Mutating a minibinder against a flavodoxin-like protein

The binder covered a hydrophobic helical patch and the neighboring loops of a flavodoxin-like domain-containing protein from Bacillota. All structures and binding effects here were computed, and none was measured.

Target sequence: MKKILCLYYSRTGTTRAAMEKIAALLDAELTEVTDGKSRKGIAAFFASGLDAMKKSPETLLPVETAQPLEDYEHVILGTPVWAGRCSSIMRTFLMENGARLERVSYVITHMGDNPYEQVFRQMDGYLPAPHVHGLSLQPKSDDYHQKIYDFARLFGIVTA

Starting 69-residue minibinder: MITREEAKEILKEAAKEGVFVGDGSNDPEDYYDFLEDIEDFFEEEEDYEPTEADERFLRSLERLLEERR

Here is the predicted structure of the unmutated complex.
């Protein structure tokens, strides 16, 4: 059984790519949370922003993990930033499951210069304890790969 | 066909005018964060070209903006 679970939502693949790299470095289990809806295009983008601002719940597809969520030593949650918040999919996951997660770290992805650290505090509101580590990633930044390695190092890199 | 630049400007104007004010999204911080999301969408989707469906949606936003005048 893997000790670490990496669980993420990704609209375009940006968050997925980051989480794949982190999971590989940590020999972690990697699992997607989704509601199965396509969010390509401008109308879907606009609707996603409105949903995040309104804190609208989503109906998630079943989340499949190799063991119960509470049995992982650490859960790393990955999400894009939508309107200064995590995705509505991740918010719904946290609403439904956050109380079961005792040690959590975050990865958020975005394109801008804002570090969006308020997103970490917002997500903490769903947990019994504050997050352990947070990573704010911009996929086009020069330090993207270094930030991923530095973050993974906090957990003890198990693969070379 | 609507261009990427025209689409971006319509979305920014809708965000600034609070086109969704009546839906409970009245926090000023939400508008600024959404403006950043609009820039991020077009930076991330650099190859995405607006479709006819996108244009229909954006023209409906323009009409809403005009009705608020």
């Amino acid at each position: 059984m893997k000790k670490i679970l990496c669980l993420y939502y990704s609209r375009t693949g940006t968050t997925r790519a980051a989480m794949e790299k982190i999971a590989a470095l940590l020999d972690a289990e990697l699992t997607e949370v989704t509601d199965g809806k396509s969010r390509k295009g401008i109308a879907a983008f606009f609707a996603s922003g409105l949903d995040a601002m309104k804190k609208s719940p989503e109906t998630l597809l079943p989340v499949e993990t190799a063991q119960p969520l509470e049995d992982y030593e650490h859960v790393i949650l990955g999400t894009p930033v939508w309107a200064g918040r995590c995705s509505s999919i991740m918010r719904t996951f946290l609403m439904e499951n956050g109380a079961r997660l005792e040690r959590v770290s975050y990865v958020i992805t975005h394109m801008g210069d804002n570090p969006y650290e308020q997103v970490f505090r917002q997500m903490d509101g769903y947990l019994p304890a504050p997050h352990v580590h947070g990573l704010s990633l911009q996929p086009k930044s020069d330090d993207y790969h270094q930030k991923i390695y530095d973050f993974a190092r906090l957990f003890g890199i198990v693969t070379a | 066909m609507i261009t990427r630049e025209e689409a971006k400007e319509i979305l920014k104007e809708a965000a600034k005018e609070g086109v969704f004010v009546g839906d409970g999204s009245n926090d000023p911080e939400d508008y600024y964060d959404f403006l950043e999301d609009i820039e991020d969408f077009f930076e991330e989707e650099e190859d995405y070209e607006p479709t006819e469906a996108d244009e229909r949606f954006l023209r409906s936003l323009e009409r809403l903006l005009e009705e608020r005048r």

The target's patch comprised I42, A43, F45, F46, G49, L50 and M53, bordered by loop residues including R11, A83, G84, R85, M111 and Y116. The binder laid its second helix across this surface, with its first and third helices reaching the patch. Each design was built on the current lead, initially the starting sequence, and compared with it. Mutations always refer to binder residues.

Design 1 made Y48→E, which was predicted to be detrimental to binding relative to the current lead. Y48, in the loop after the second helix, had rested against the target's G41 and I42. Trading its ring for a charge may have removed useful cover in this background, but the variant could not be docked reliably, so that remained a guess.

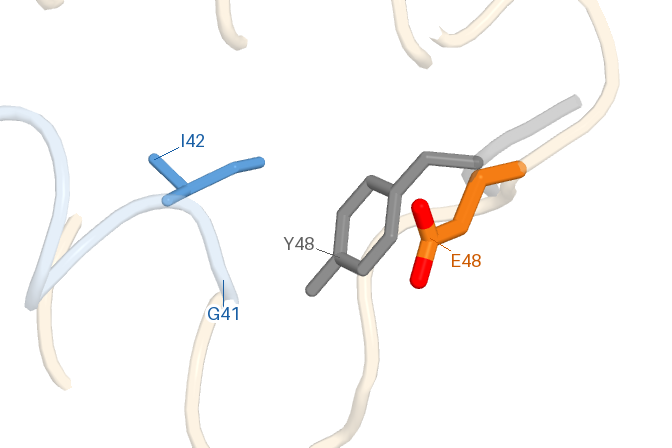
Y48→E beside target G41 and I42, with the old side chain gray, the new one orange and target residues blue. These views use one predicted model apiece and draw its polar contacts as dashes; the text counts only contacts that most of the models share.

Design 2 tested E45→P, and the computed verdict was detrimental. E45, in the same loop, had formed a salt bridge with the target's R11. Proline cannot pair with arginine and also restricts the backbone. Either could have mattered, since no dependable binding geometry emerged.

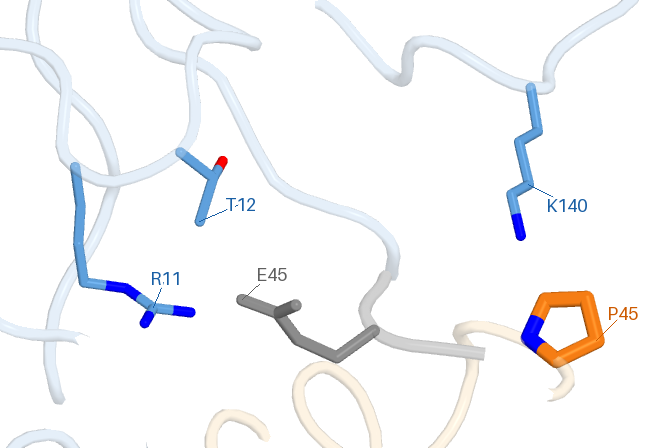
E45→P, laid onto the earlier design's pose, with target R11, T12 and K140.

Design 3 combined L11→V and D33→K, which I read as a probable loss in predicted affinity. L11, on the first helix, had touched the target's I42, F45 and F46, while D33, on the second, lay against its A83 and G84. The variant's placement was uncertain, and I could not separate the shorter hydrophobic side chain from the charge reversal.

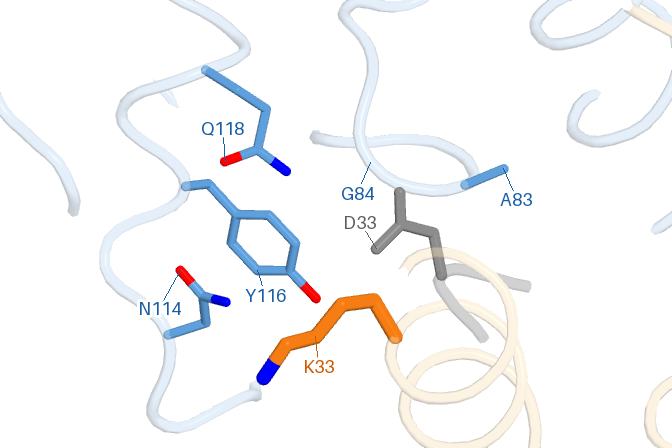
D33→K near target A83, G84, N114, Y116 and Q118.

Design 4 introduced D23→R, D33→Y, D40→N and F41→Y, together predicted to benefit binding. On the second helix, Y33 kept the contacts with the target's A83 and G84 and extended to its Q118, adding packing and a hydrogen bond. Y41 stayed against the target's I42 and F45 and, unlike phenylalanine, hydrogen-bonded to the backbone of its K40 and I42. N40 touched target M111 as aspartate had, and R23, in a loop, made no lasting contact. The tyrosines offered a plausible explanation, though no mutation was isolated. All four were carried forward in the new lead.

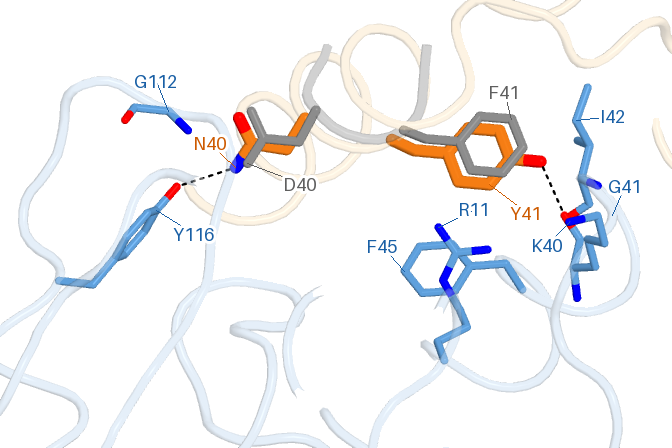
F41→Y and D40→N with target R11, K40, G41, I42, F45, G112 and Y116.

Design 5 tested E43→F, with a computed verdict of detrimental. E43, at the end of the second helix, had touched the target's M111 and made a backbone hydrogen bond to its K140. Phenylalanine lay against both, but the hydrogen bond disappeared, as did the neighboring binder E44's contacts with target T12 and T14. The ring apparently did not repay the disturbance to this polar edge.

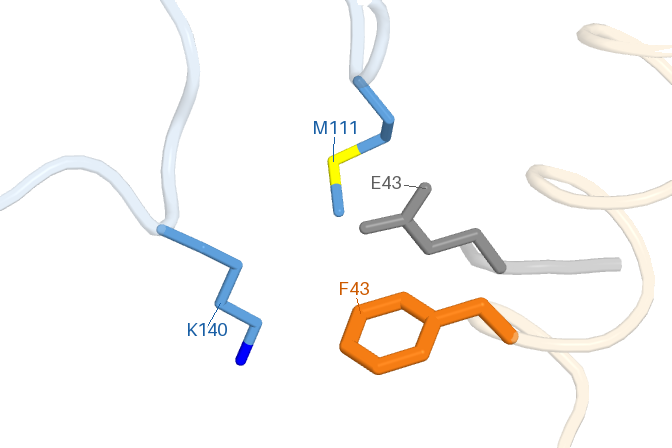
E43→F beside target M111 and K140.

Design 6 made A15→I, a probable gain in predicted affinity. Alanine, on the first helix, had made no consistent contact, whereas isoleucine reached the target's F46. The binder's S25 and Y31 also picked up target M53, and its F34 picked up target L50, although Y41 lost its hydrogen bond to target I42. The larger side chain likely filled space beside the hydrophobic patch. This became the current lead.

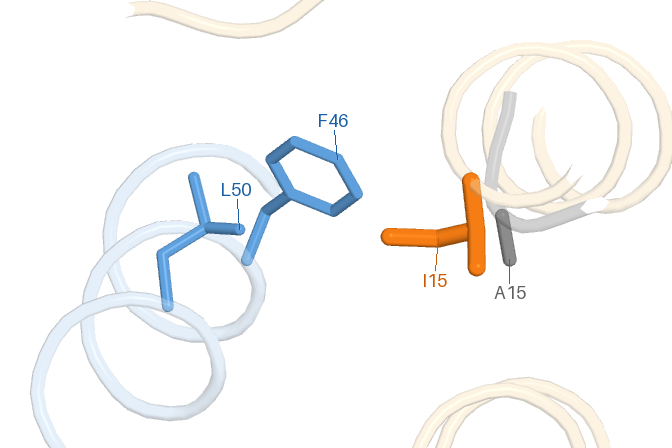
A15→I near target F46 and L50.

Design 7 paired I38→V with Y48→E, and was predicted to be beneficial relative to the current lead. V38, on the second helix, touched the target's F45 as isoleucine had. E48 gave up the tyrosine's contacts with target G41 and I42, while binder Y41 regained its hydrogen bond to the I42 backbone. Y48→E had fared worse alone in design 1, so its effect may have depended on the surrounding sequence, or V38 may have outweighed it. Both mutations were kept.

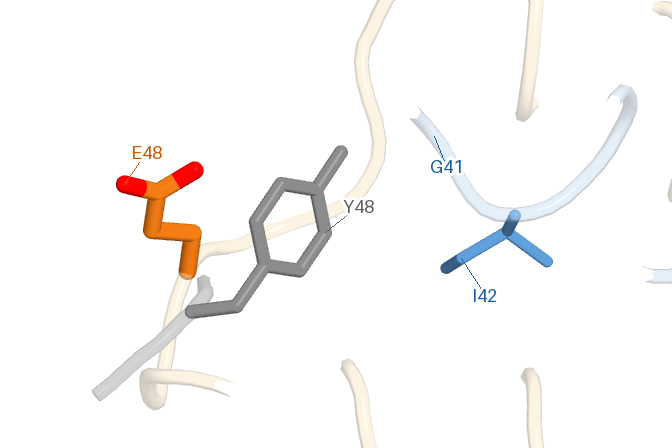
Y48→E next to target G41 and I42.

Design 8 tested L35→Y, and the computed verdict was inconsequential. Neither side chain at this second-helix position engaged the target, which probably explained the indifference, although binder V38 gained a contact with target F46. I recorded no change of lead.

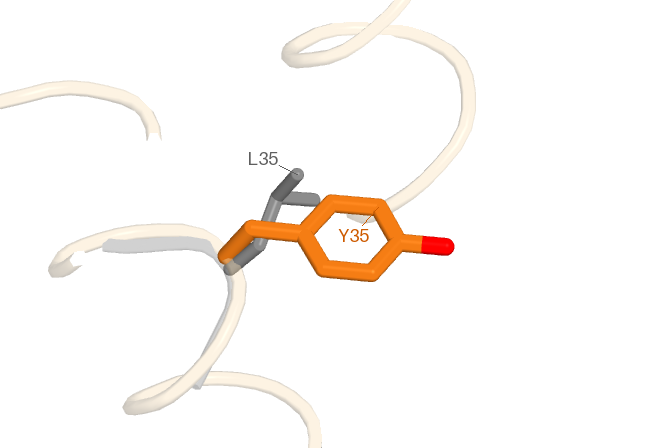
L35→Y, with no target residue close enough to be drawn.

Design 9 combined L11→M, E44→D, P50→Y and L61→F, which I read as a large loss in predicted affinity. M11 spread from the target's F46 onto its I42 and F45, F61 on the third helix reached F46, and Y50 in the preceding loop touched I42 as proline had. However, the shorter D44 dropped the salt bridge that E44 had made with target K140 in the current lead, and binder Y41 lost its backbone hydrogen bond. Crowding or loop strain may have offset the added packing, but no single mutation could be blamed.

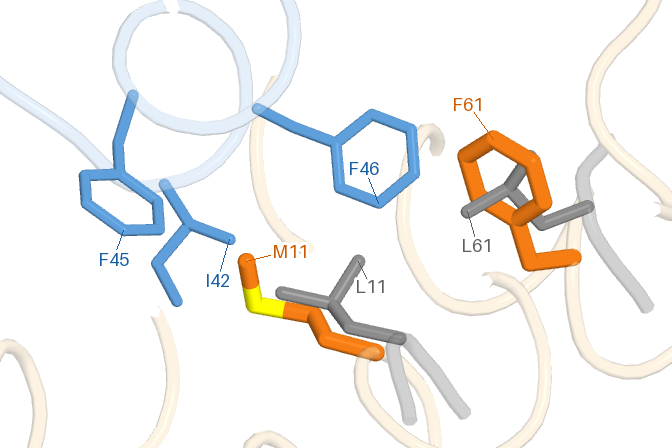
L11→M and L61→F with target I42, F45 and F46.

Design 10 made D30→N, predicted to be detrimental to binding. D30, on the second helix, had touched the target's M53 and formed a salt bridge with its R85. Asparagine kept M53 but lost R85, and binder D54 lost a hydrogen bond to the backbone of target A43. Because the two side chains are nearly the same size, the negative charge was probably what mattered.

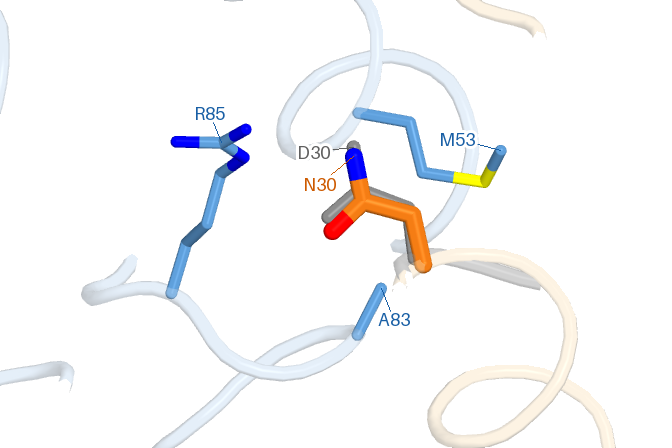
D30→N near target M53, A83 and R85.

Design 11 tested F34→E, and the computed verdict was strongly detrimental. F34, in the middle of the second helix, had nestled among the target's F46, G49, L50, M53 and A83. Glutamate held none of these contacts, and the binder shifted, breaking its I15 away from target F46 and its D30 salt bridge with target R85. Burying a carboxylate in this nonpolar site was presumably too costly.

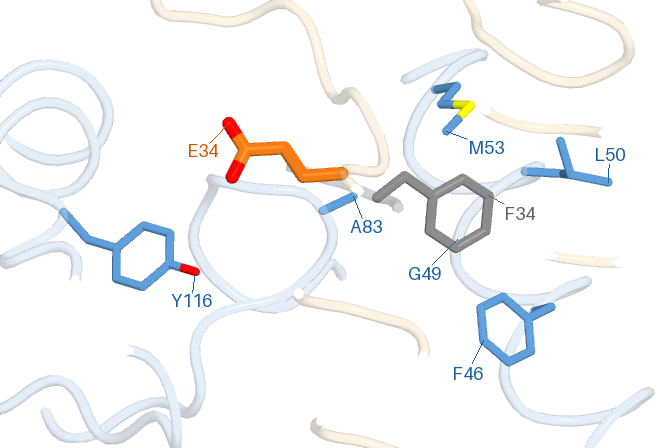
F34→E with target F46, G49, L50, M53, A83 and Y116.

Design 12 combined L11→V, I15→T, Y41→V and F57→W, a probable loss in predicted affinity. V11 still touched the target's F46, and W57, on the third helix, kept phenylalanine's contacts with its A43 and F46. T15 no longer reached F46, while V41 touched the target's F45 and F46 but lost both packing and hydrogen bonding to its I42. Those losses fitted the result, although the individual effects were unresolved.

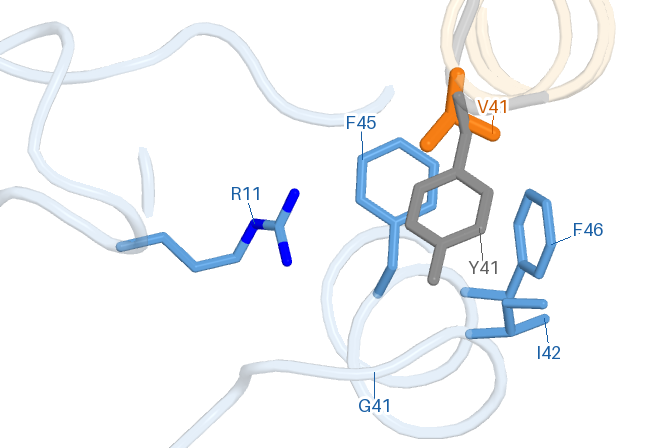
Y41→V near target R11, G41, I42, F45 and F46.

Design 13 made G24→A, predicted to be beneficial relative to the current lead. Glycine, in the loop between the first two helices, had only grazed the target's L50, M53 and K54. Alanine settled against M53 and K54. Its methyl group probably filled a small gap and may also have steadied the loop. The mutation was carried forward.

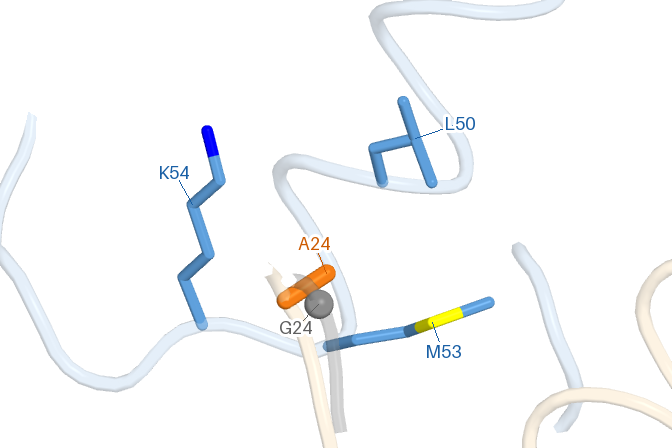
G24→A beside target L50, M53 and K54.

Design 14 tested E36→F with F57→L, and the computed verdict was detrimental. E36, on the second helix, had hydrogen-bonded to the target's Y116, and phenylalanine made no stable contact in its place. L57 still touched target A43 and F46, but without an aromatic face. Either change could have caused the decline.

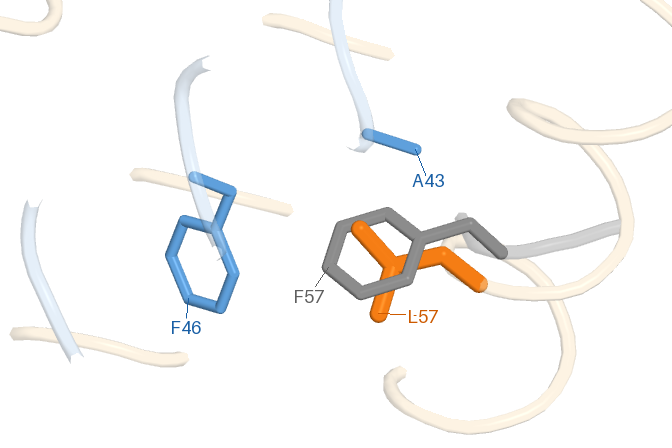
F57→L against target A43 and F46.

Design 15 made F57→H, which I read as a large loss in predicted affinity. Histidine touched the same target residues, A43 and F46, so the contacts alone did not explain it. A smaller, polar ring probably paid more to shed water and fitted this hydrophobic surface less well.

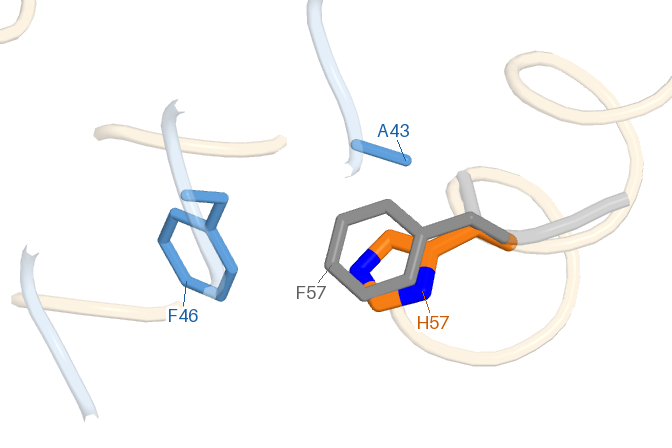
F57→H against target A43 and F46.

Design 16 made F34→V, predicted to be strongly detrimental to binding. Valine retained the target's F46 and M53 but no longer reached its G49, L50 or A83. The binder's I15, Y31 and V38 also lost contacts with the patch. Taken with the glutamate result, this suggested that the site needed bulk as well as hydrophobicity.

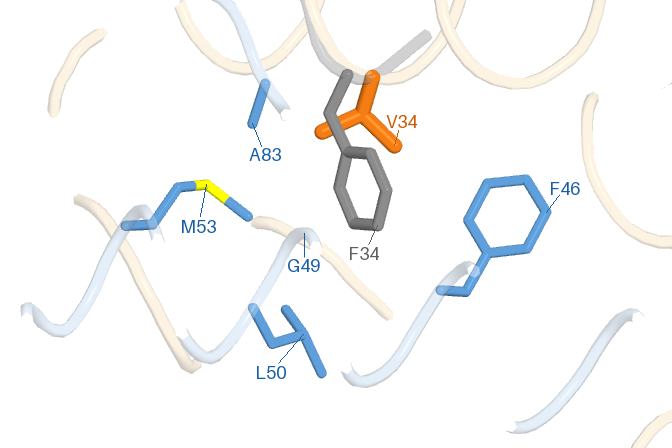
F34→V with target F46, G49, L50, M53 and A83.

Design 17 tested L11→N with N40→K, and the computed verdict was strongly detrimental. L11 had rested on the target's F46 and N40 on its M111. Both nonpolar partners were now offered more polar side chains, a plausible mismatch, but the variant had no trustworthy bound arrangement and the mutations were not separated.

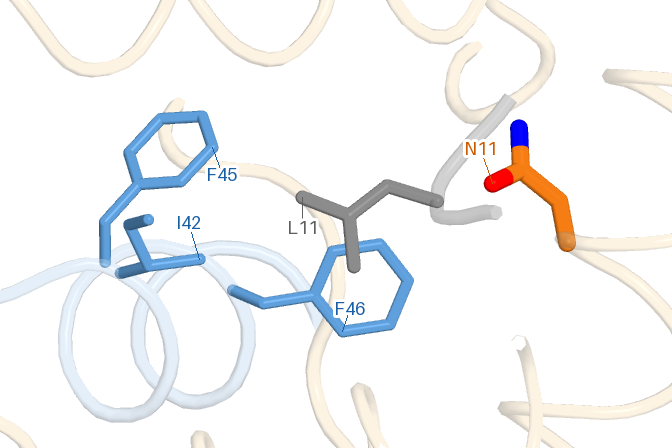
L11→N, laid onto the earlier design's pose, with target I42, F45 and F46.

Design 13 finished as the overall best, with a confidently modelled interface and far better predicted binding than the start. It carried A15→I, D23→R, G24→A, D33→Y, I38→V, D40→N, F41→Y and Y48→E.

Final sequence: MITREEAKEILKEAIKEGVFVGRASNDPEDYYYFLEDVENYFEEEEDEEPTEADERFLRSLERLLEERR

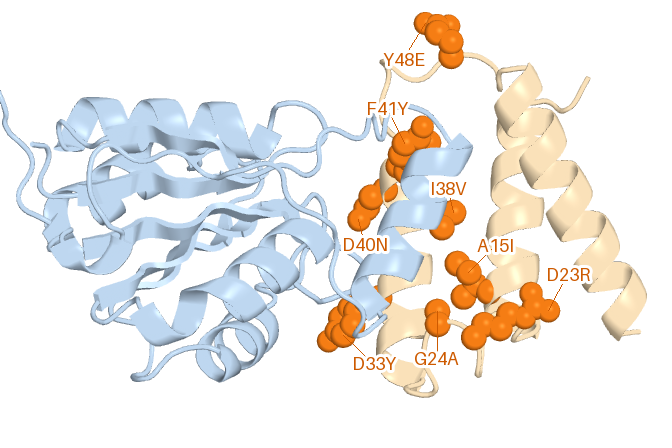
The whole final complex, with the target pale blue, the binder pale orange and side chains differing from the start as orange spheres.

Overall, the predictions favored close nonpolar cover of the target's helical patch. The clearest preferences were for phenylalanine at binder positions 34 and 57, isoleucine at 15 against target F46, and alanine at 24 against target M53 and K54. Binder L11, F20, V38 and F42 completed that cover, though their individual contributions were not isolated.

Around the patch, the predictions favored matched polar partners, most directly binder D30 opposite target R85. The best design also paired binder Y33 with target Q118 and E36 with Y116, while its D37, Y41 and D54 hydrogen-bonded to the target's backbone. They argued against charge or a small side chain at binder position 34, a polar ring at 57, neutralizing D30, and phenylalanine at 43 or proline at 45. Extra hydrophobic contacts did not reliably help in the models when hydrogen bonds or salt bridges were lost along the way.